# Side-chain replacements in a nanobody modelled against CheW

The starting design was a 113-residue nanobody (VHH), modelled against a largely β-strand surface of the chemotaxis protein CheW from *Catenovulum agarivorans*.

Target sequence: MNKWVAFLINDTRYCCNIQQIKEVIPYSACNPFPGSNEYAEGILNIRGEIITIISGEKLLCDKNITQQNNILIIENDRQERIGLTVDKVDRIVEFDPAEIDTGVDTTSPNTTWVIGTINDANDLTVVVDFADLAAQQSSEVE

Starting nanobody: QVQLQESGGGLVQPGGSLRLSCAASGTNLEVYNMGWYRQAPGKERELVASIDLHDRTKYAESVEGRFTISRDNVKNTLYLQMNSLKPEDTAMYYCRDVQGSSWGQGTQVTVSS

Predicted complex (target, then binder):
């Protein structure tokens, strides 16, 4: 699939394959839970489904300083869902996965989810793969 | 700042057609689950049609087969093509992100002879 959802966190542009994103919603303040992992902001009830919301800024940038305006609802092949807060969703971009440069340095401090970069119109975009994100949030991430 | 502006309503005879438009600025409609809603006098607002970022569409049973939702990503505009209009389609029509919280002014559709 050559379509990718581009989004911003702390002035860094990221993109994720559209197949991993169920929907994009406006930010809503979460109901925090005691004992949440270090990335968790809480939960939201989205059309009757309780979804864990984690901070994209903490996950990818190890910061918590910017205004977050959207939540990406990420879904894996087993229909497990997690929400990721981002500063802003930009647009859908199109590129072939073969164009991803897997060997370049990235500006992201946490590279666990990074698969490479792409240079789009002189903007460096960090490509992330969230296929395992929802499943891994049932265990603590160091 | 996100802004949505509905247009294209009017007075039409039963069996007629109208196309509603929803022009957006401050955001790109293609990334959201966008919907058309309507509210007839004395009734609650109801979702009429929606289209998401995967181009999957949903329709209320009362309009399926007669109404078509579409999106022009170049113009950043949402459309509702309404065919075979009936008097019961008379309502104020609104566009919105399905998960959003605010309503615009809407555009009036009136179907009468």
């Amino acid at each position: 699939m050559n379509k990718w959802v581009a989004f911003l966190i702390n002035d860094t542009r990221y993109c994720c394959n559209i197949q991993q994103i169920k929907e994009v919603i406006p930010y809503s303040a979460c109901n925090p839970f005691p004992g949440s992992n270090e990335y968790a902001e809480g939960i939201l009830n989205i059309r009757g489904e309780i979804i864990t919301i984690i901070s994209g800024e903490k996950l990818l940038c190890d910061k918590n300083i910017t205004q977050q305006n959207n939540i990406l609802i990420i879904e894996n092949d087993r229909q497990e869902r997690i929400g990721l807060t981002v500063d802003k969703v930009d647009r859908i971009v199109e590129f072939d996965p073969a164009e991803i440069d897997t060997g370049v340095d990235t500006t992201s401090p946490n590279t666990t989810w990074v698969i490479g970069t792409i240079n789009d119109a002189n903007d460096l975009t960090v490509v992330v793969d969230f296929a395992d994100l929802a499943a891994q949030q049932s265990s603590e991430v160091e | 700042q996100v802004q949505l502006q509905e247009s294209g309503g009017g007075l039409v005879q039963p069996g007629g057609s109208l196309r509603l438009s929803c022009a957006a600025s401050g955001t790109n409609l293609e990334v959201y689950n966008m919907g058309w809603y309507r509210q007839a006098p004395g009734k609650e607002r109801e979702l009429v049609a929606s289209i998401d970022l995967h181009d999957r569409t949903k329709y209320a049973e009362s309009v399926e087969g007669r109404f078509t939702i579409s999106r022009d990503n170049v113009k950043n505009t949402l459309y509702l093509q309404m065919n075979s209009l009936k008097p019961e389609d008379t309502a104020m029509y609104y566009c919105r992100d399905v998960q959003g919280s605010s309503w615009g002014q809407g555009t009036q559709v009136t179907v009468s002879s």

Numbering is sequential along each chain and follows no antibody scheme. All structures and outcomes came from computational prediction and scoring, and none was confirmed by experiment.

In the binder's CDR1, Asn28 and Glu30 hydrogen-bonded to the backbone of target Asp90 and Ile92, respectively. Binder Val31 lay against target Val89 and Arg91, and binder Tyr32 against target Val24. In CDR2, Leu53 and His54 both met target Ile18, His54 hydrogen-bonded to the backbone of target Ile21, and Arg56 sat near the similarly charged target Lys22. In CDR3, Gln99 rested on target Ile25. All replacements below were made in the binder.

## 1. Glu30→Met, Asp97→Trp and Gln99→Glu

This candidate scored far below the starting design. Met30 still touched target Ile92 but lacked the hydrogen bond to its backbone, and binder Asn28 lost its bond too. Trp97 found no lasting contact. Glu99 formed a salt bridge with target Arg47 but also approached the acidic target Glu23. Lost hydrogen bonds and charge repulsion may both have contributed.

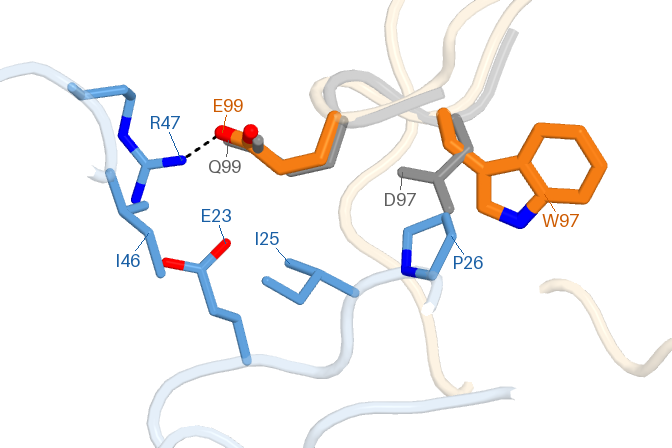
Gln99→Glu and Asp97→Trp near target Glu23, Ile25, Pro26 and Arg47, with old side chains in gray, new ones in orange and target residues in blue. Throughout, dashed lines are the polar contacts of just the one model drawn; the description keeps to bonds found in a majority of the models.

## 2. Tyr32→Glu

The replacement was inferior to the starting design by the score. The tyrosine ring had covered target Val24, whereas glutamate made no consistent contact. A charged side chain was probably a poor partner for this nonpolar spot.

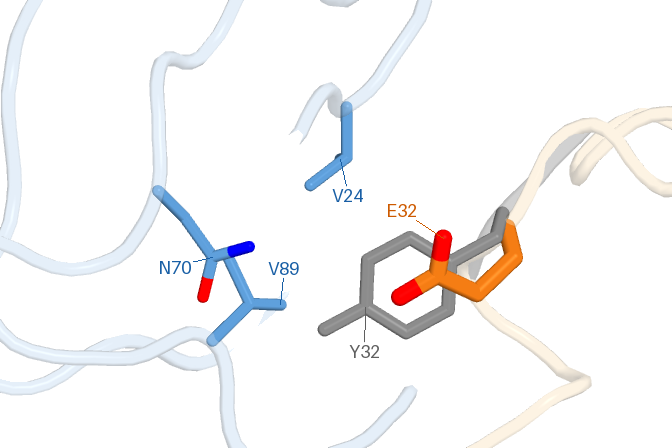
Tyr32→Glu beside target Val24, Asn70 and Val89.

## 3. Glu30→Trp, Tyr32→Trp and Asp97→Gln

Together these scored below the starting design. Trp32 extended from target Val24 to Ile25 and Pro26, and Trp30 touched target Lys3 and Ile92, while Gln97 stayed clear of the target. The backbone hydrogen bonds from binder positions 28 and 30 disappeared again, a loss that the added aromatic surface apparently did not offset.

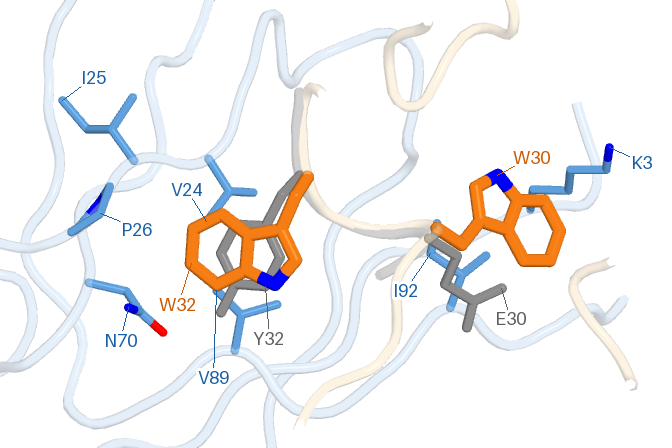
Tyr32→Trp and Glu30→Trp with target Lys3, Val24, Ile25, Pro26 and Ile92.

## 4. Leu53→Ala

Alanine left the design far inferior by the score. Leucine had nestled against the helical target residue Ile18, but the remaining methyl group only grazed target Ile18 and Ile92. Shortening the side chain probably left a hydrophobic space unfilled.

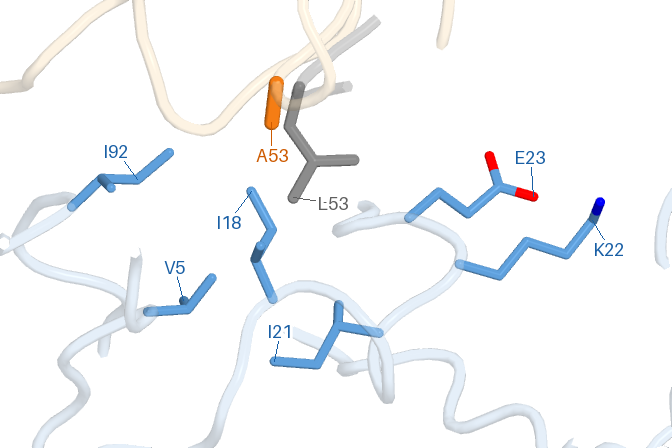
Leu53→Ala near target Val5, Ile18, Ile21 and Ile92.

## 5. Gln99→Phe

This candidate scored above the starting design and became the best design so far. Glutamine had rested only on target Ile25, while phenylalanine also reached target Glu23, Pro26 and Arg47. A broad, uncharged ring plausibly suited a patch where nonpolar residues adjoin charges of both signs.

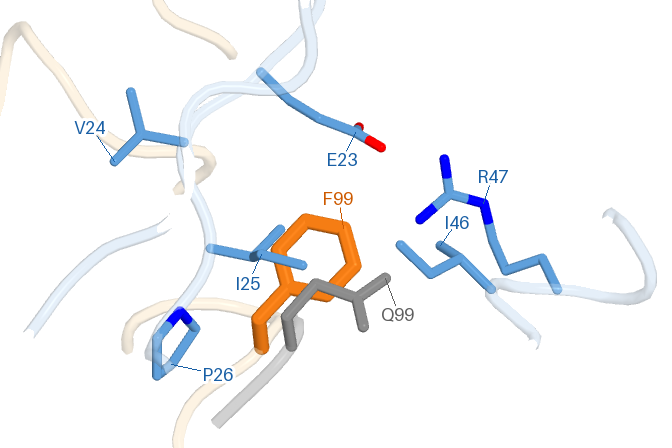
Gln99→Phe among target Glu23, Ile25, Pro26 and Arg47.

## 6. Val31→Ile, His54→Tyr and Phe99→Tyr

The combination was far inferior by the score to the best design so far. Ile31 kept target Val89 and Arg91 but lost Ile92. Tyr54 hydrogen-bonded to the backbone of target Ile18 and Ile21 and touched Gln19. Tyr99 added hydrogen bonds to target Glu23 and Arg47 and contact with Ile46. These mostly richer contacts did not explain the decline.

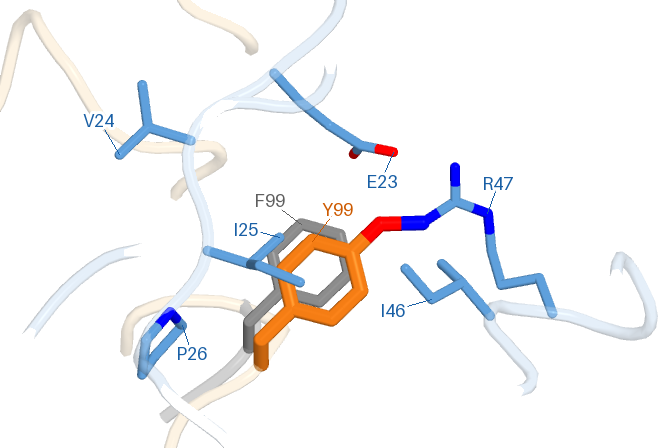
Phe99→Tyr with target Glu23, Ile25, Pro26, Ile46 and Arg47.

## 7. Val31→Ile, Asp52→Asn and Phe99→Tyr

This set scored below the best design so far. Ile31 retained the valine's partners, and neither residue at position 52 engaged the target consistently. Tyr99 gained a hydrogen bond to target Glu23 and contact with Ile46, so the cause was again unclear. The drop was smaller than in candidate 6, hinting that His54→Tyr had been costly, although the two also differed at position 52.

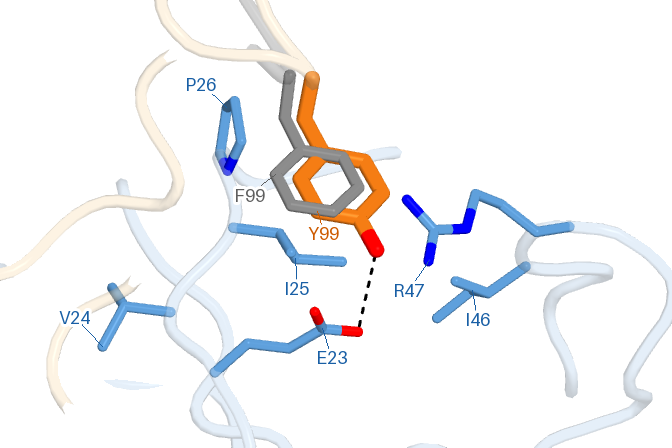
Phe99→Tyr beside target Glu23, Ile25, Ile46 and Arg47.

## 8. Tyr32→Phe, Arg56→Met and Asp97→Ile

By the score, this candidate was superior to the best design so far, and all three replacements were carried forward alongside Phe99. Phe32 kept target Val24 and added Asn70, and Ile97 settled against target Pro26, which the aspartate had not held. Position 56 had no regular partner before or after.

Nearby, binder Asn33 gained a hydrogen bond to target Glu23, while binder Phe99 exchanged target Glu23 and Pro26 for Ile46. Better nonpolar coverage and the new bond may have helped, but no single replacement could be credited.

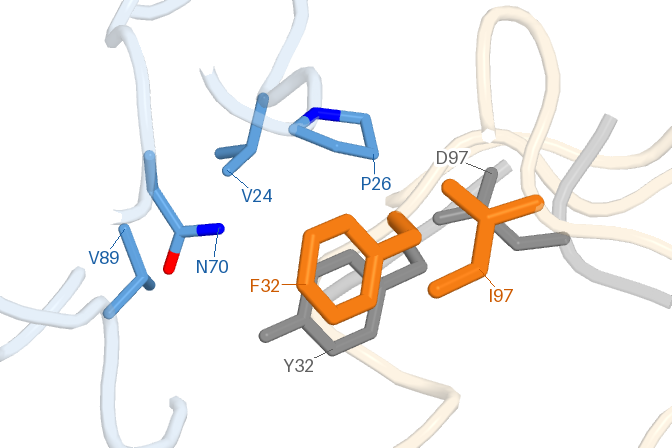
Tyr32→Phe and Asp97→Ile with target Val24, Pro26, Asn70 and Val89.

## 9. Val31→Ile, His54→Phe and Phe99→Leu

The result scored far below the new best design so far. Ile31 made the same contacts as valine. Phe54 still met target Ile18 but, lacking a polar group, lost the bond to the Ile21 backbone. Leu99 no longer reached target Ile46. Binder Phe32 also lost target Asn70, and binder Asn33 its bond to target Glu23, so the cost may have been spread across the interface.

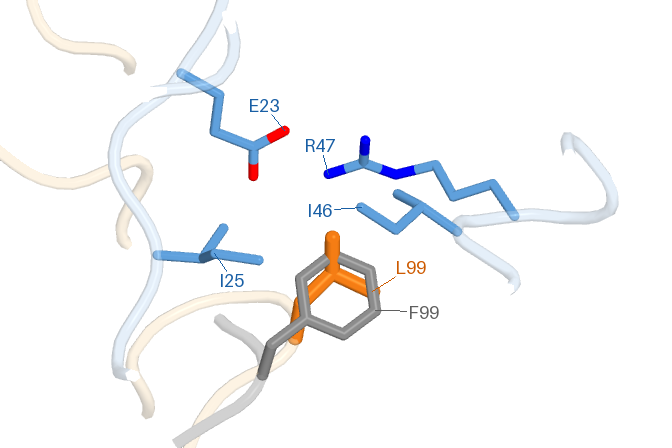
Phe99→Leu near target Glu23, Ile25, Ile46 and Arg47.

## 10. Phe32→Gly

With glycine, the design was far inferior by the score. Contact with target Val24 and Asn70 vanished, and binder Asn33 lay less closely against target Glu23. Together with candidate 2, this suggested that the ring supplied important packing, though glycine may also have loosened the loop.

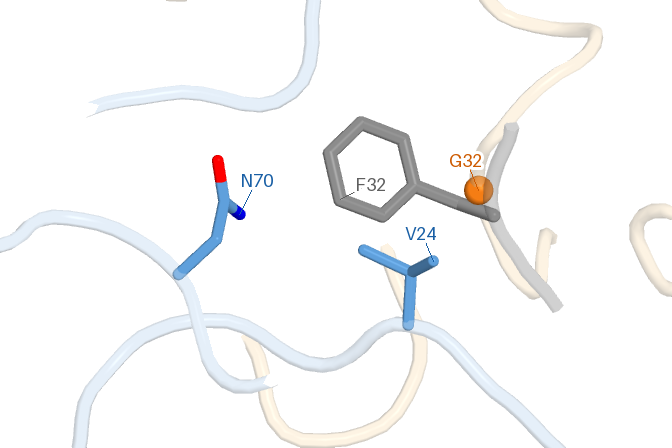
Phe32→Gly beside target Val24 and Asn70.

## 11. Leu53→Phe

Phenylalanine scored far below the leucine of the best design so far. The ring reached beyond target Ile18 to Val5, Ile21, Glu23 and Val24, while binder Asn33 lost some contact with target Glu23. Crowding was a plausible cause. Since alanine had also fared poorly, the site seemed to favor an intermediate size.

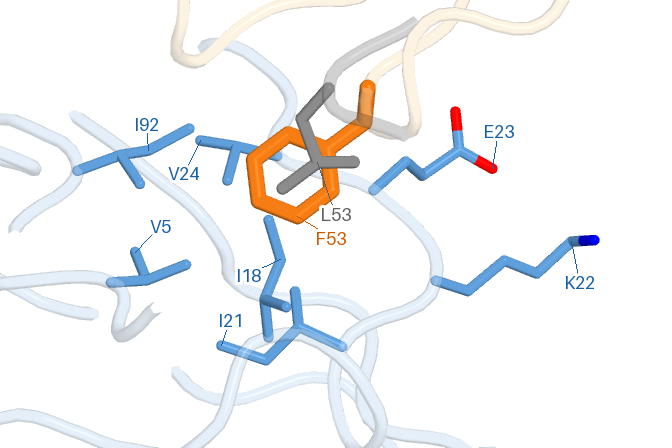
Leu53→Phe among target Val5, Ile18, Ile21, Glu23 and Val24.

## 12. Asn33→Arg, Leu53→Trp and Val98→Ile

This candidate was far inferior by the score to the best design so far. Arg33 traded the hydrogen bond to target Glu23 for a salt bridge but came near the positive target Arg47. Trp53 spread over the same area as Phe53 plus target Ile92, and binder His54 lost its backbone bond. Ile98, like valine, only brushed the target. Crowding and repulsion were possible causes that could not be separated.

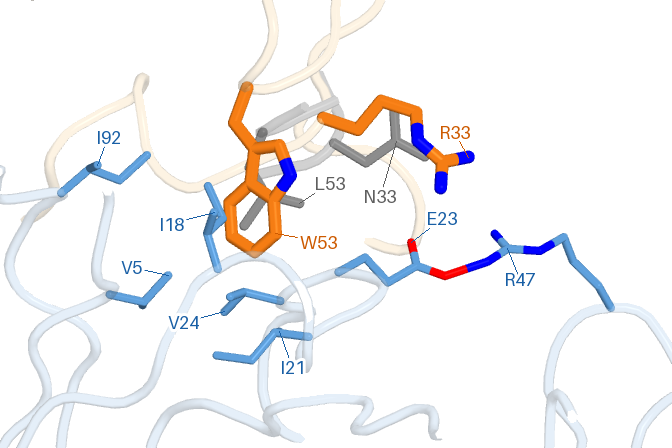
Leu53→Trp and Asn33→Arg with target Val5, Ile18, Ile21, Glu23 and Arg47.

## 13. Ile97→Leu

The leucine variant scored below the best design so far. Both isomers touched target Pro26, but binder Phe32 lost its contact with target Asn70. The β-branched shape of isoleucine may have supported the neighboring packing better.

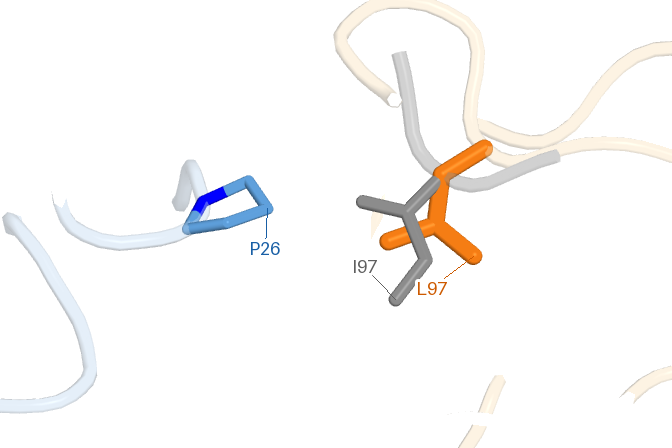
Ile97→Leu beside target Pro26.

## 14. His54→Lys

By the score, lysine was inferior to histidine. It preserved both the contact with target Ile18 and the hydrogen bond to the Ile21 backbone, so the contacts did not account for the difference. A flexible, charged chain may have fitted less well than the compact ring.

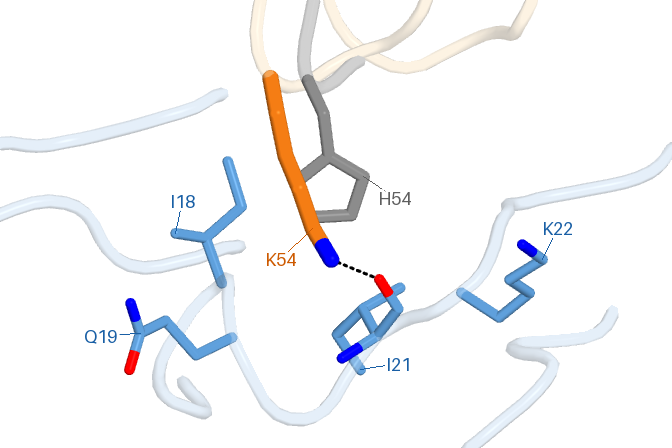
His54→Lys with target Ile18, Gln19, Ile21 and Lys22.

## 15. Asn28→Arg, His54→Val and Phe99→Lys

These replacements scored far below the best design so far. The model could not place the binder reliably, so no new contacts could be read. The original residues had supplied two hydrogen bonds to the target backbone and the contact with target Ile25, Ile46 and Arg47, and altering all three at once may have removed too many anchors.

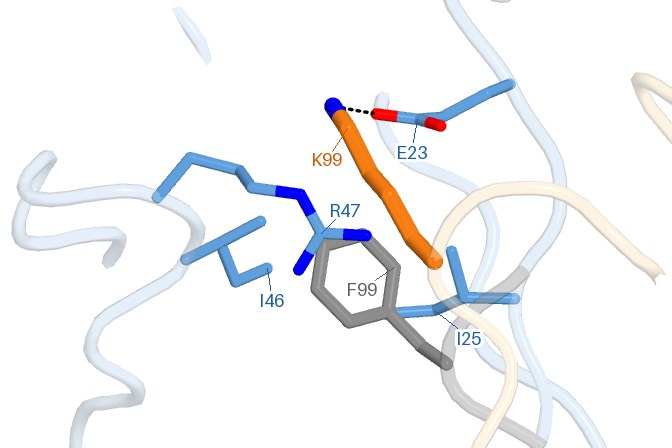
Phe99→Lys with target Glu23, Ile25, Ile46 and Arg47.

## Final design and what the predictions favor

Candidate 8 was the best overall, carrying Tyr32→Phe, Arg56→Met, Asp97→Ile and Gln99→Phe. It scored far above the starting design, and its interface was predicted with confidence.

Final nanobody: QVQLQESGGGLVQPGGSLRLSCAASGTNLEVFNMGWYRQAPGKERELVASIDLHDMTKYAESVEGRFTISRDNVKNTLYLQMNSLKPEDTAMYYCRIVFGSSWGQGTQVTVSS

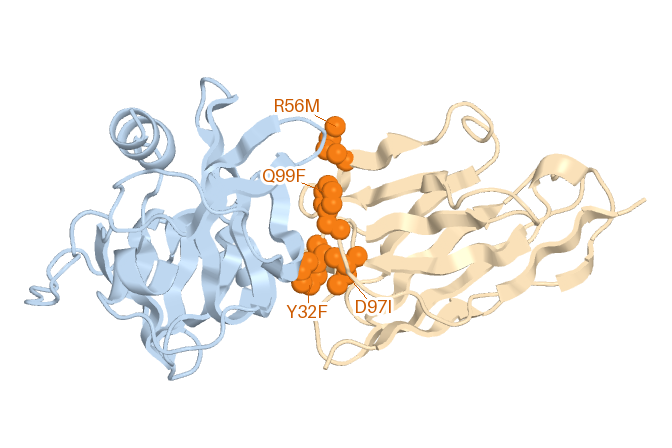
The final complex, with the target in pale blue, the binder in pale orange and side chains that differ from the start as orange spheres.

The predictions favored nonpolar side chains of well-matched size. In the binder, these were leucine at 53 against target Ile18, phenylalanine at 32 over target Val24, isoleucine at 97 on target Pro26, and phenylalanine at 99 across target Ile25, Ile46 and Arg47. Binder Val31 was retained against target Val89 and Arg91, although its replacement was never tested alone.

The favored design also kept polar anchors: binder Asn28, Glu30 and His54 bonded to the backbone of target Asp90, Ile92 and Ile21, respectively, and the neutral binder Asn33 bonded to target Glu23. Of these, only His54 was replaced in isolation.

The predictions argued against alanine or aromatic bulk at binder position 53, glycine or glutamate at 32, leucine at 97 and lysine at 54. With less certainty, they disfavored charges at 33 or 99, where target Glu23 and Arg47 can attract and repel the same side chain. Additional contacts alone were no reliable sign of stronger predicted binding.